The target is the exodeoxyribonuclease 7 small subunit from Alphaproteobacteria.

Target sequence: MTTTLSFEDAMKRLEEIVQFLERGNIPLEEAVQAYEEGMILKQFCLEKLEHAQLRIEKVAGVPKKEPESVE

Starting nanobody, numbered sequentially along its chain: QVQLQESGGGLVQAGGSLTLSCAVSGLTFSTDSMGWFRQAPGKEREFVAAIRIRDGDTYYTDSVKGRFTISRDNAKNTVFLQMNSLKPEDTAVYYCAASRVKTLELLGYEGAIDYWGQGTQVTVSS

Predicted complex (target, then binder):
Amino acid sequence: MTTTLSFEDAMKRLEEIVQFLERGNIPLEEAVQAYEEGMILKQFCLEKLEHAQLRIEKVAGVPKKEPESVE
Amino acid sequence: QVQLQESGGGLVQAGGSLTLSCAVSGLTFSTDSMGWFRQAPGKEREFVAAIRIRDGDTYYTDSVKGRFTISRDNAKNTVFLQMNSLKPEDTAVYYCAASRVKTLELLGYEGAIDYWGQGTQVTVSS
């Protein structure tokens, strides 16, 4: 059970922000606010991807930056 | 600069109620939401509830729905968390938080939080 936004929902929200910003003819304050939220959503998505990549590397046997066990 | 100060924490019996308050000073025009987080000993801090400042819309984590209510005063410089039907698992340090984002569901991500309070202890005895 999670109270956080899913990666997929965050991507959908980010796409909506991009489309909103592409409309043009929007008040500056609304554009800045949308941009700032979009940057936070982007960082959230990047962190989700990083965590997914680390899980894949663990399963595939790829060591992370500081391998903990190597024979 | 924004300053957040929690109060109202304490010791309460299971099934009891508490109201937490968060006094806010220095709000900027970019702050759009406020919320509550909690951190139990040895656990990661977790999202509890959030409210959008302009319209009062709310969002809650599933484990507190129906028991906790977030609200704000008429001056919008104090945010409250009414906690009813408290359980021992609600024991934690509760933090007030403020954010520039409007998407309340994003507040579960701590990277979306701009300002944190100092925390207030809530202890629920069985």

All structures and outcomes here are computed from predicted binding interfaces, not measured.

## Trial 1

In the binder's CDR3 loop, T103 hydrogen-bonds to target R13 and E37, E105 touches target L5, L106 sits against target L5, I40, L41 and F44, and G108 grazes target T4. What do T103L, E105M, L106F and G108K do together?

Result: The variant greatly underperforms its parent, the starting design, in silico. No reliable binding arrangement emerges, and no single change can be blamed.

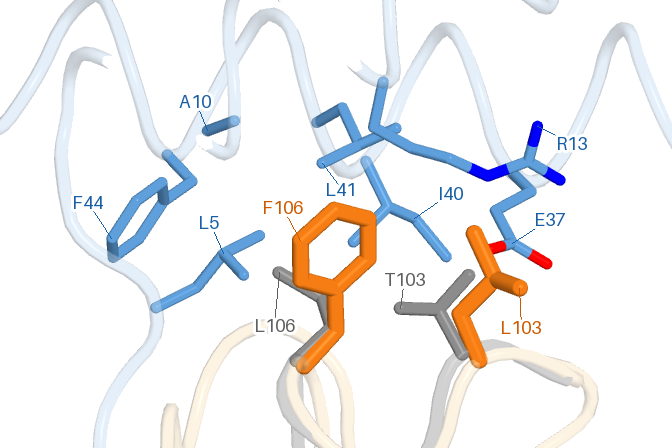
L106F and T103L, overlaid on the parent's pose near target R13, E37 and L41, with old side chains gray, new ones orange and target residues blue. Throughout, dashed lines are the polar contacts of just the one model drawn; the description keeps to bonds found in a majority of the models.

## Trial 2

Binder L106 meets the target's hydrophobic L5, I40, L41 and F44. How does L106Y fare alone?

Result: By the model, binding is far less likely, and the binder's placement is uncertain. Tyrosine may be too bulky or polar for this patch, so the parent keeps leucine.

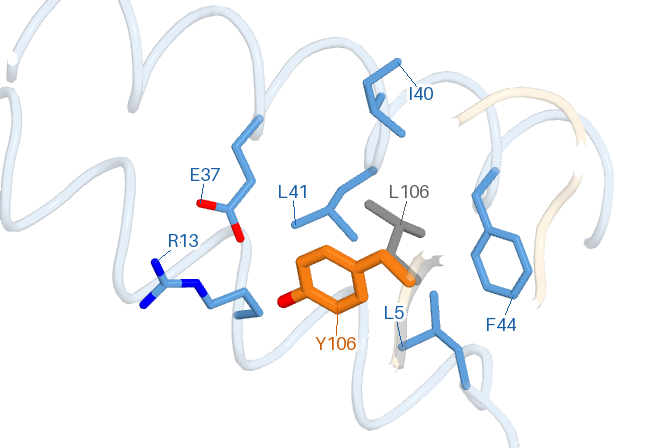
L106Y with target L5, I40, L41 and F44.

## Trial 3

Binder Y59, in CDR2, hydrogen-bonds to the target's T3 backbone. In CDR3, R100 touches target E36 and I40, V101 touches target E37 and I40, and T103 bonds to target R13 and E37. What follows from Y59V, R100L, V101T and T103W?

Result: This combination underperforms badly in silico and is dropped. Without a dependable predicted complex, contacts cannot explain why.

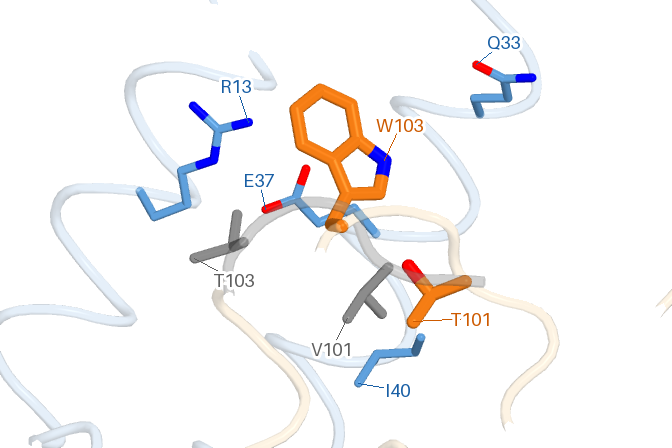
T103W and V101T near target R13, E37 and I40.

## Trial 4

Binder G108 has no side chain and only brushes target T4. What is the effect of G108R?

Result: The model rates it much less likely to bind and cannot place it securely. A long, charged side chain may be hard to accommodate here. The parent stays.

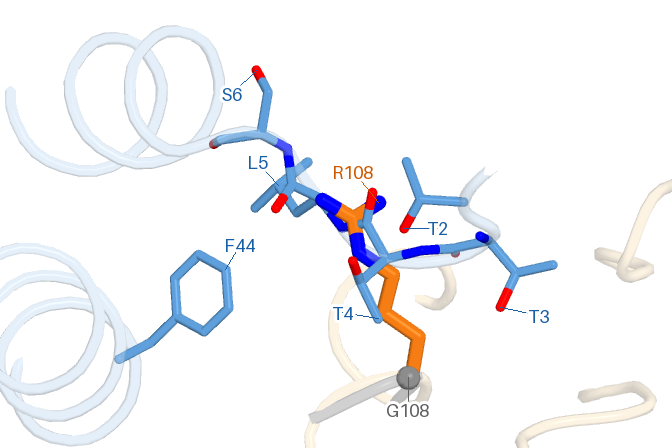
G108R, overlaid on the parent's pose beside target T3, T4 and L5.

## Trial 5

G108W puts an uncharged aromatic group where the binder's glycine skims target T4. How does it compare with the parent?

Result: It underperforms by a wide margin in silico, with no trustworthy fit, and is discarded. Arginine and tryptophan are both large, which suggests limited room.

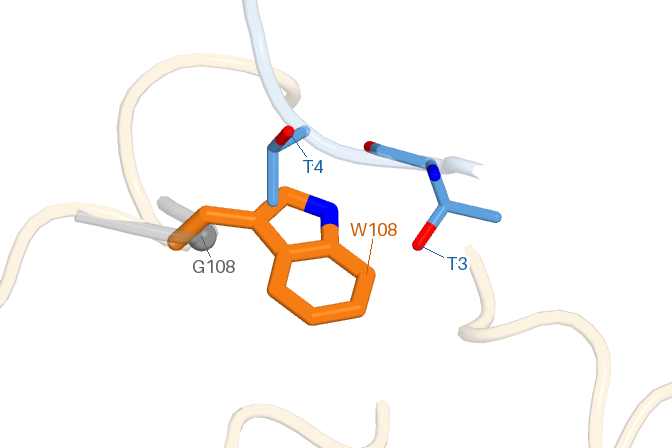
G108W beside target T3 and T4.

## Trial 6

Binder R100 contacts target E36 and I40, and binder E105 contacts target L5. Also in CDR3, Y109 lies against target I40, Q43, F44 and E47, hydrogen-bonding to the last. What do R100K, E105D and Y109F yield?

Result: Although conservative, these changes make binding far less likely by the model and are rejected. The complex is unresolved; losing the tyrosine hydroxyl could matter, but that change is not isolated.

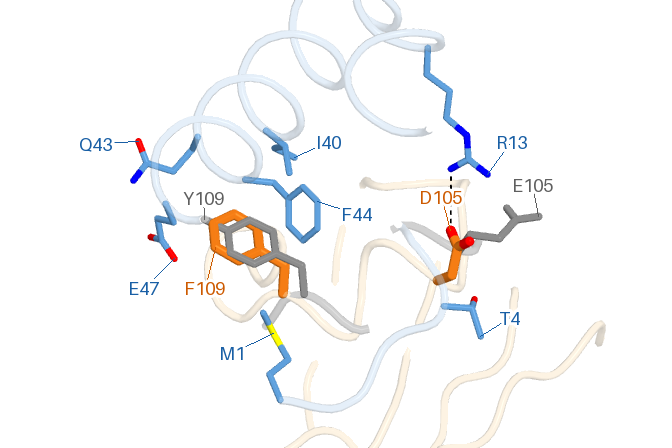
Y109F and E105D with target I40, F44 and E47.

## Trial 7

Binder R100 and Y109 rest on the target helix spanning E36 to E47, while CDR3 residues G108 and A112 lightly touch target T4 and I40, respectively. What happens with R100L, G108R, Y109K and A112L?

Result: The parent far outperforms this variant in silico and remains. New contacts are uncertain, though G108R, already harmful alone, plausibly contributes.

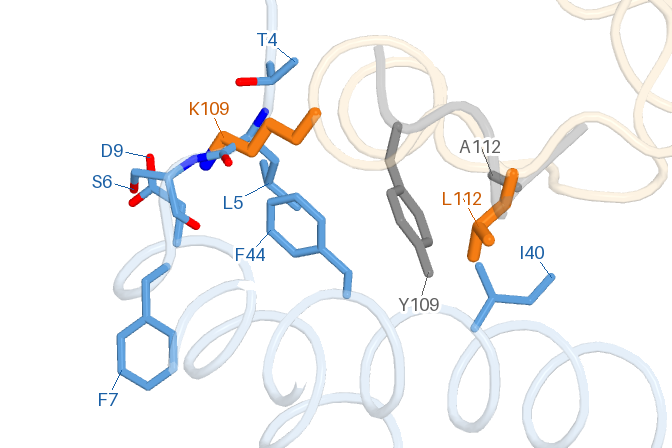
Y109K and A112L, overlaid on the parent's pose near target L5, I40 and F44.

## Trial 8

In CDR3, K102 hydrogen-bonds to target Q33 and E37, T103 to target R13 and E37, and Y109 to target E47, while G108 grazes target T4. How do K102N, T103M, G108L and Y109F fare?

Result: Binding becomes much less likely, by the model, so none is kept. No clear arrangement is predicted, and lost side-chain hydrogen bonds are only a possible cause.

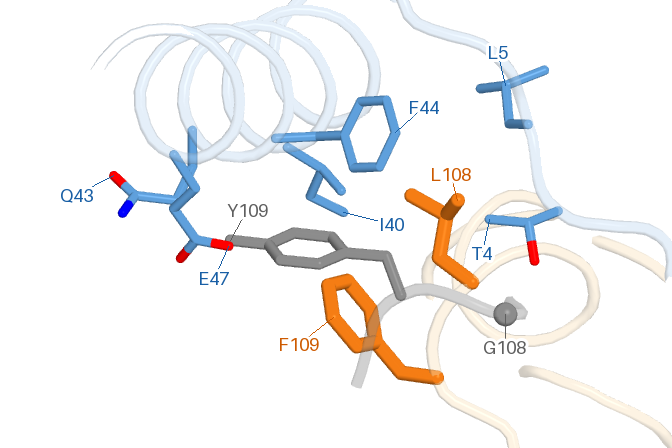
Y109F and G108L near target T4, F44 and E47.

## Trial 9

Binder Y59 bonds to the target's T3 backbone, and binder E105 touches target L5. CDR3 glycines G108 and G111 brush target T4 and I40, respectively. What comes of Y59D, E105Y, G108A and G111A?

Result: The set strongly underperforms in silico, lacks a reliable placement and is dropped. Among other possibilities, replacing glycines may restrict the loop's shape.

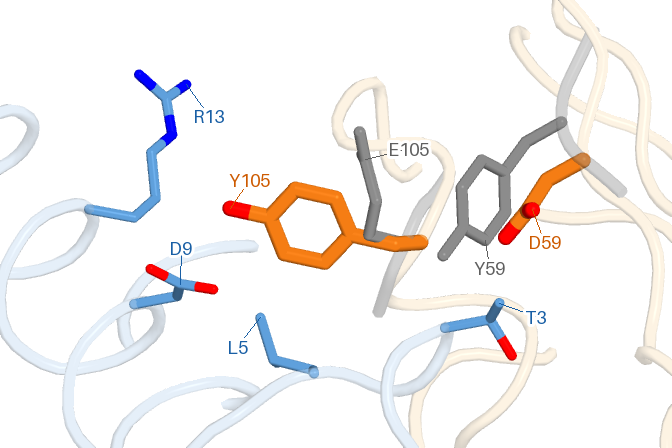
E105Y and Y59D with target T3, L5, D9 and R13.

## Trial 10

Binder T103 bonds to target R13 and E37, while binder L106 and Y109 cover the patch around target I40 and F44. What do T103R, L106F and Y109M do?

Result: By the model, this variant is far less likely to bind, and the parent stands. Its geometry is uncertain, but arginine might repel target R13, or the other changes might spoil packing.

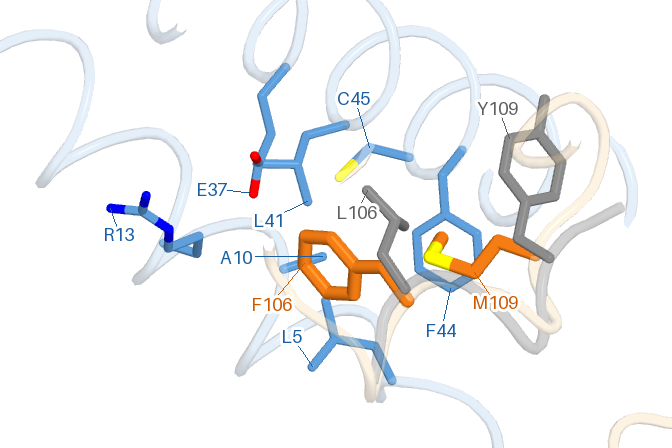
L106F and Y109M, overlaid on the parent's pose near target L5, L41 and F44.

## Trial 11

Binder K102 hydrogen-bonds to target Q33 and makes a backbone hydrogen bond with target E37. What does removing its charge through K102Q do?

Result: The variant outperforms the parent in silico and replaces it. Q102 keeps the E37 backbone bond and now rests against Q33, while binder Y59 gains packing with target T3. The lysine's charge seems dispensable here, though these contacts do not clearly explain the gain.

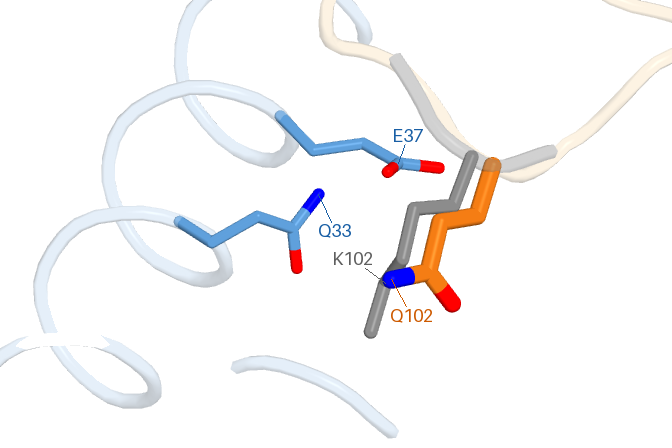
K102Q beside target Q33 and E37.

## Trial 12

Binder Q102 contacts target Q33 and E37. Binder D32 (in CDR1), G108 and A112 skim target Q33, T4 and I40, respectively. How do D32R, Q102L, G108D and A112P fare?

Result: Together they heavily underperform the K102Q parent in silico and are discarded. No credible complex emerges; proline might distort CDR3, but its effect cannot be separated.

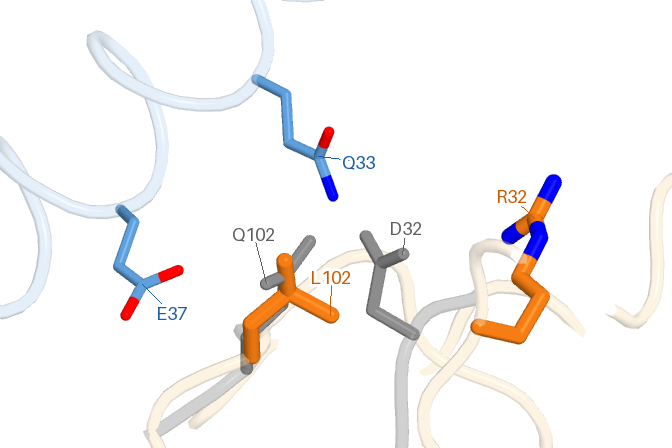
Q102L and D32R beside target Q33 and E37.

## Trial 13

In this parent, binder T103 makes backbone and side-chain hydrogen bonds with target E37. What happens with T103W alone?

Result: It is about as likely to bind, by the model, so the parent is unchanged. W103 lies against target L5, R13 and L41, but packing is lost between binder Y59, E105 and L106 and target T3, L5 and F44, respectively. The new contacts may roughly offset these losses and the missing hydrogen bonds.

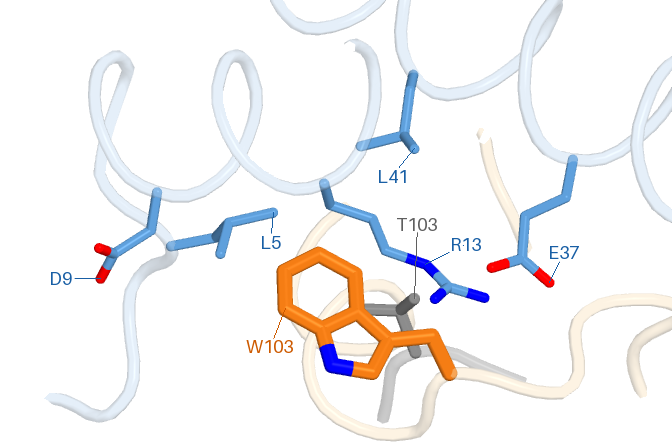
T103W with target L5, R13, E37 and L41.

## Trial 14

Binder V101 touches target E37 and I40, binder G108 grazes target T4, and binder Y109 contacts target I40, F44 and E47. What follows from V101P, G108P and Y109I?

Result: The model finds binding much less likely, with no settled placement, and the changes are dropped. Prolines may strain the loop, and isoleucine cannot supply tyrosine's hydrogen bond to E47.

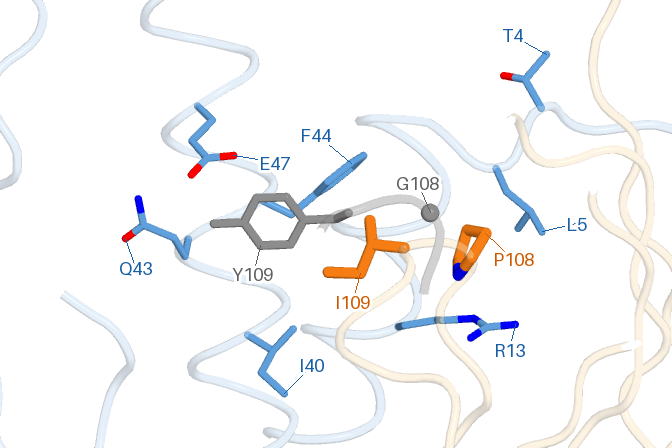
Y109I and G108P near target T4, I40, F44 and E47.

## Trial 15

Binder D32 and G108 make only glancing contact with target Q33 and T4, respectively, while binder T103 bonds to target E37. What do D32Y, T103W and G108V yield?

Result: This design outperforms the parent in silico, and all three changes carry forward. W103 meets target L5, R13 and L41, V108 reaches target L5, and Y32 has no stable contact. Binder framework residue D62 gains a backbone hydrogen bond with target T3, while binder R100, E105 and L106 lose contacts with target Q33, L5 and F44, respectively. Since T103W alone is neutral, one or both companions probably matter, perhaps because compact valine fits beside L5.

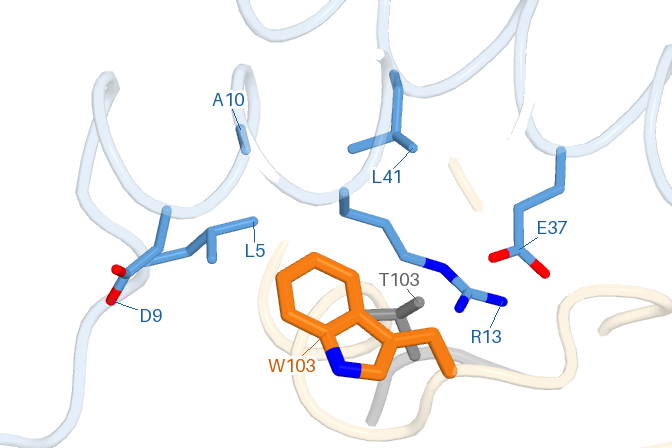
T103W among target L5, D9, A10, R13 and L41.

## Trial 16

Binder R54, in CDR2, has no lasting target contact. In CDR3, R100 forms a salt bridge with target E36, E105 brushes target L5, and Y109 touches target I40 and F44 and bonds to target E47. How do R54Y, R100K, E105Y and Y109F fare?

Result: They underperform severely in silico, leaving the complex uncertain and the parent in place. R100K and Y109F also appear in trial 6, which casts suspicion on them without isolating either.

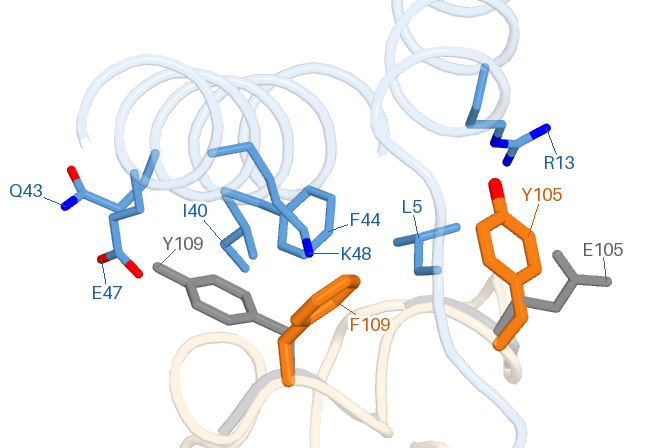
Y109F and E105Y, overlaid on the parent's pose near target L5, F44 and E47.

## Trial 17

Binder F29 (CDR1) and R54 lack stable target contacts, binder T31 (CDR1) grazes target Q33, and binder Q102 has a backbone bond with target E37. What do F29Q, T31I, R54S and Q102K do?

Result: By the model, this variant is more likely to bind, and it becomes the parent. Q29, I31 and S54 make no persistent target contact, while K102 keeps the E37 bond and touches target Q33. Binder Y32 now also meets Q33, and binder R100 gains a backbone bond with it and packing against target I40. The benefit may come from loops shifting. Given trial 11, lysine cannot simply be credited.

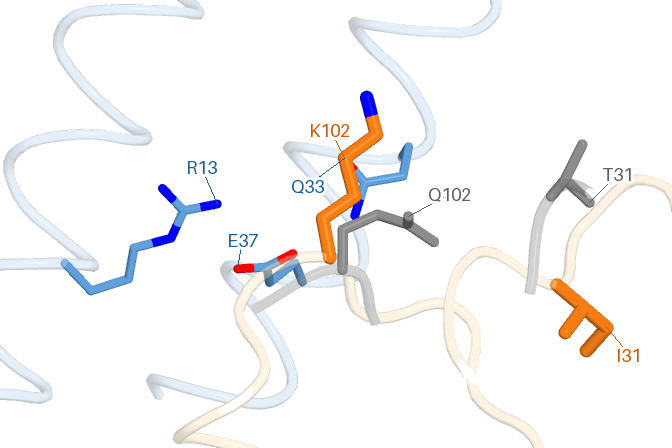
Q102K and T31I with target R13, Q33 and E37.

## What the predictions favor

The best design comes from trial 17 and far outperforms the start in silico. It carries F29Q, T31I, D32Y, R54S, T103W and G108V.

Final sequence: QVQLQESGGGLVQAGGSLTLSCAVSGLTQSIYSMGWFRQAPGKEREFVAAIRISDGDTYYTDSVKGRFTISRDNAKNTVFLQMNSLKPEDTAVYYCAASRVKWLELLVYEGAIDYWGQGTQVTVSS

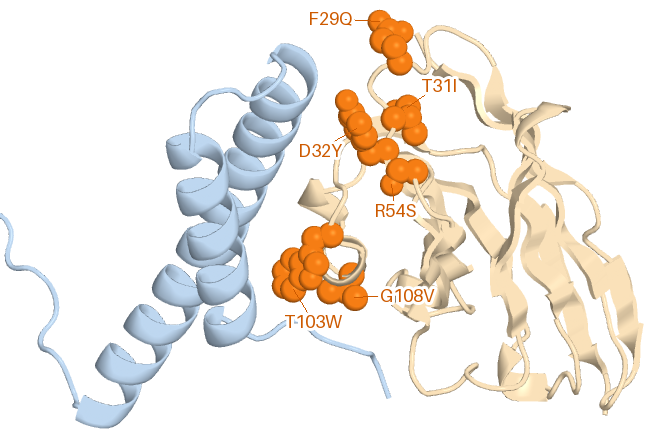
The final complex, with the target pale blue, the binder pale orange and side chains that differ from the start as orange spheres.

The predictions favor an interface carried by CDR3, with nonpolar surfaces covering the target's hydrophobic residues. Binder W103 spans target L5, D9, A10, R13 and L41, binder L106 meets target I40 and L41, and binder V108 meets target L5. Binder Y109 offers a ring for target I40 and F44 and a hydroxyl for target E47.

On the polar side, the favored design pairs positive binder R100 with target E36 and rests binder V101 on target E37. Lysine or glutamine at binder position 102 preserves the backbone bond with E37. Outside CDR3, binder Y32 covers target Q33, and binder Y59, T61 and D62 hold target T3.

The clearest things to avoid in the binder, by the model, are tyrosine at 106 and arginine or tryptophan at 108. Keeping R100 and Y109 also looks prudent: every variant replacing either greatly underperforms in silico, although always alongside other changes.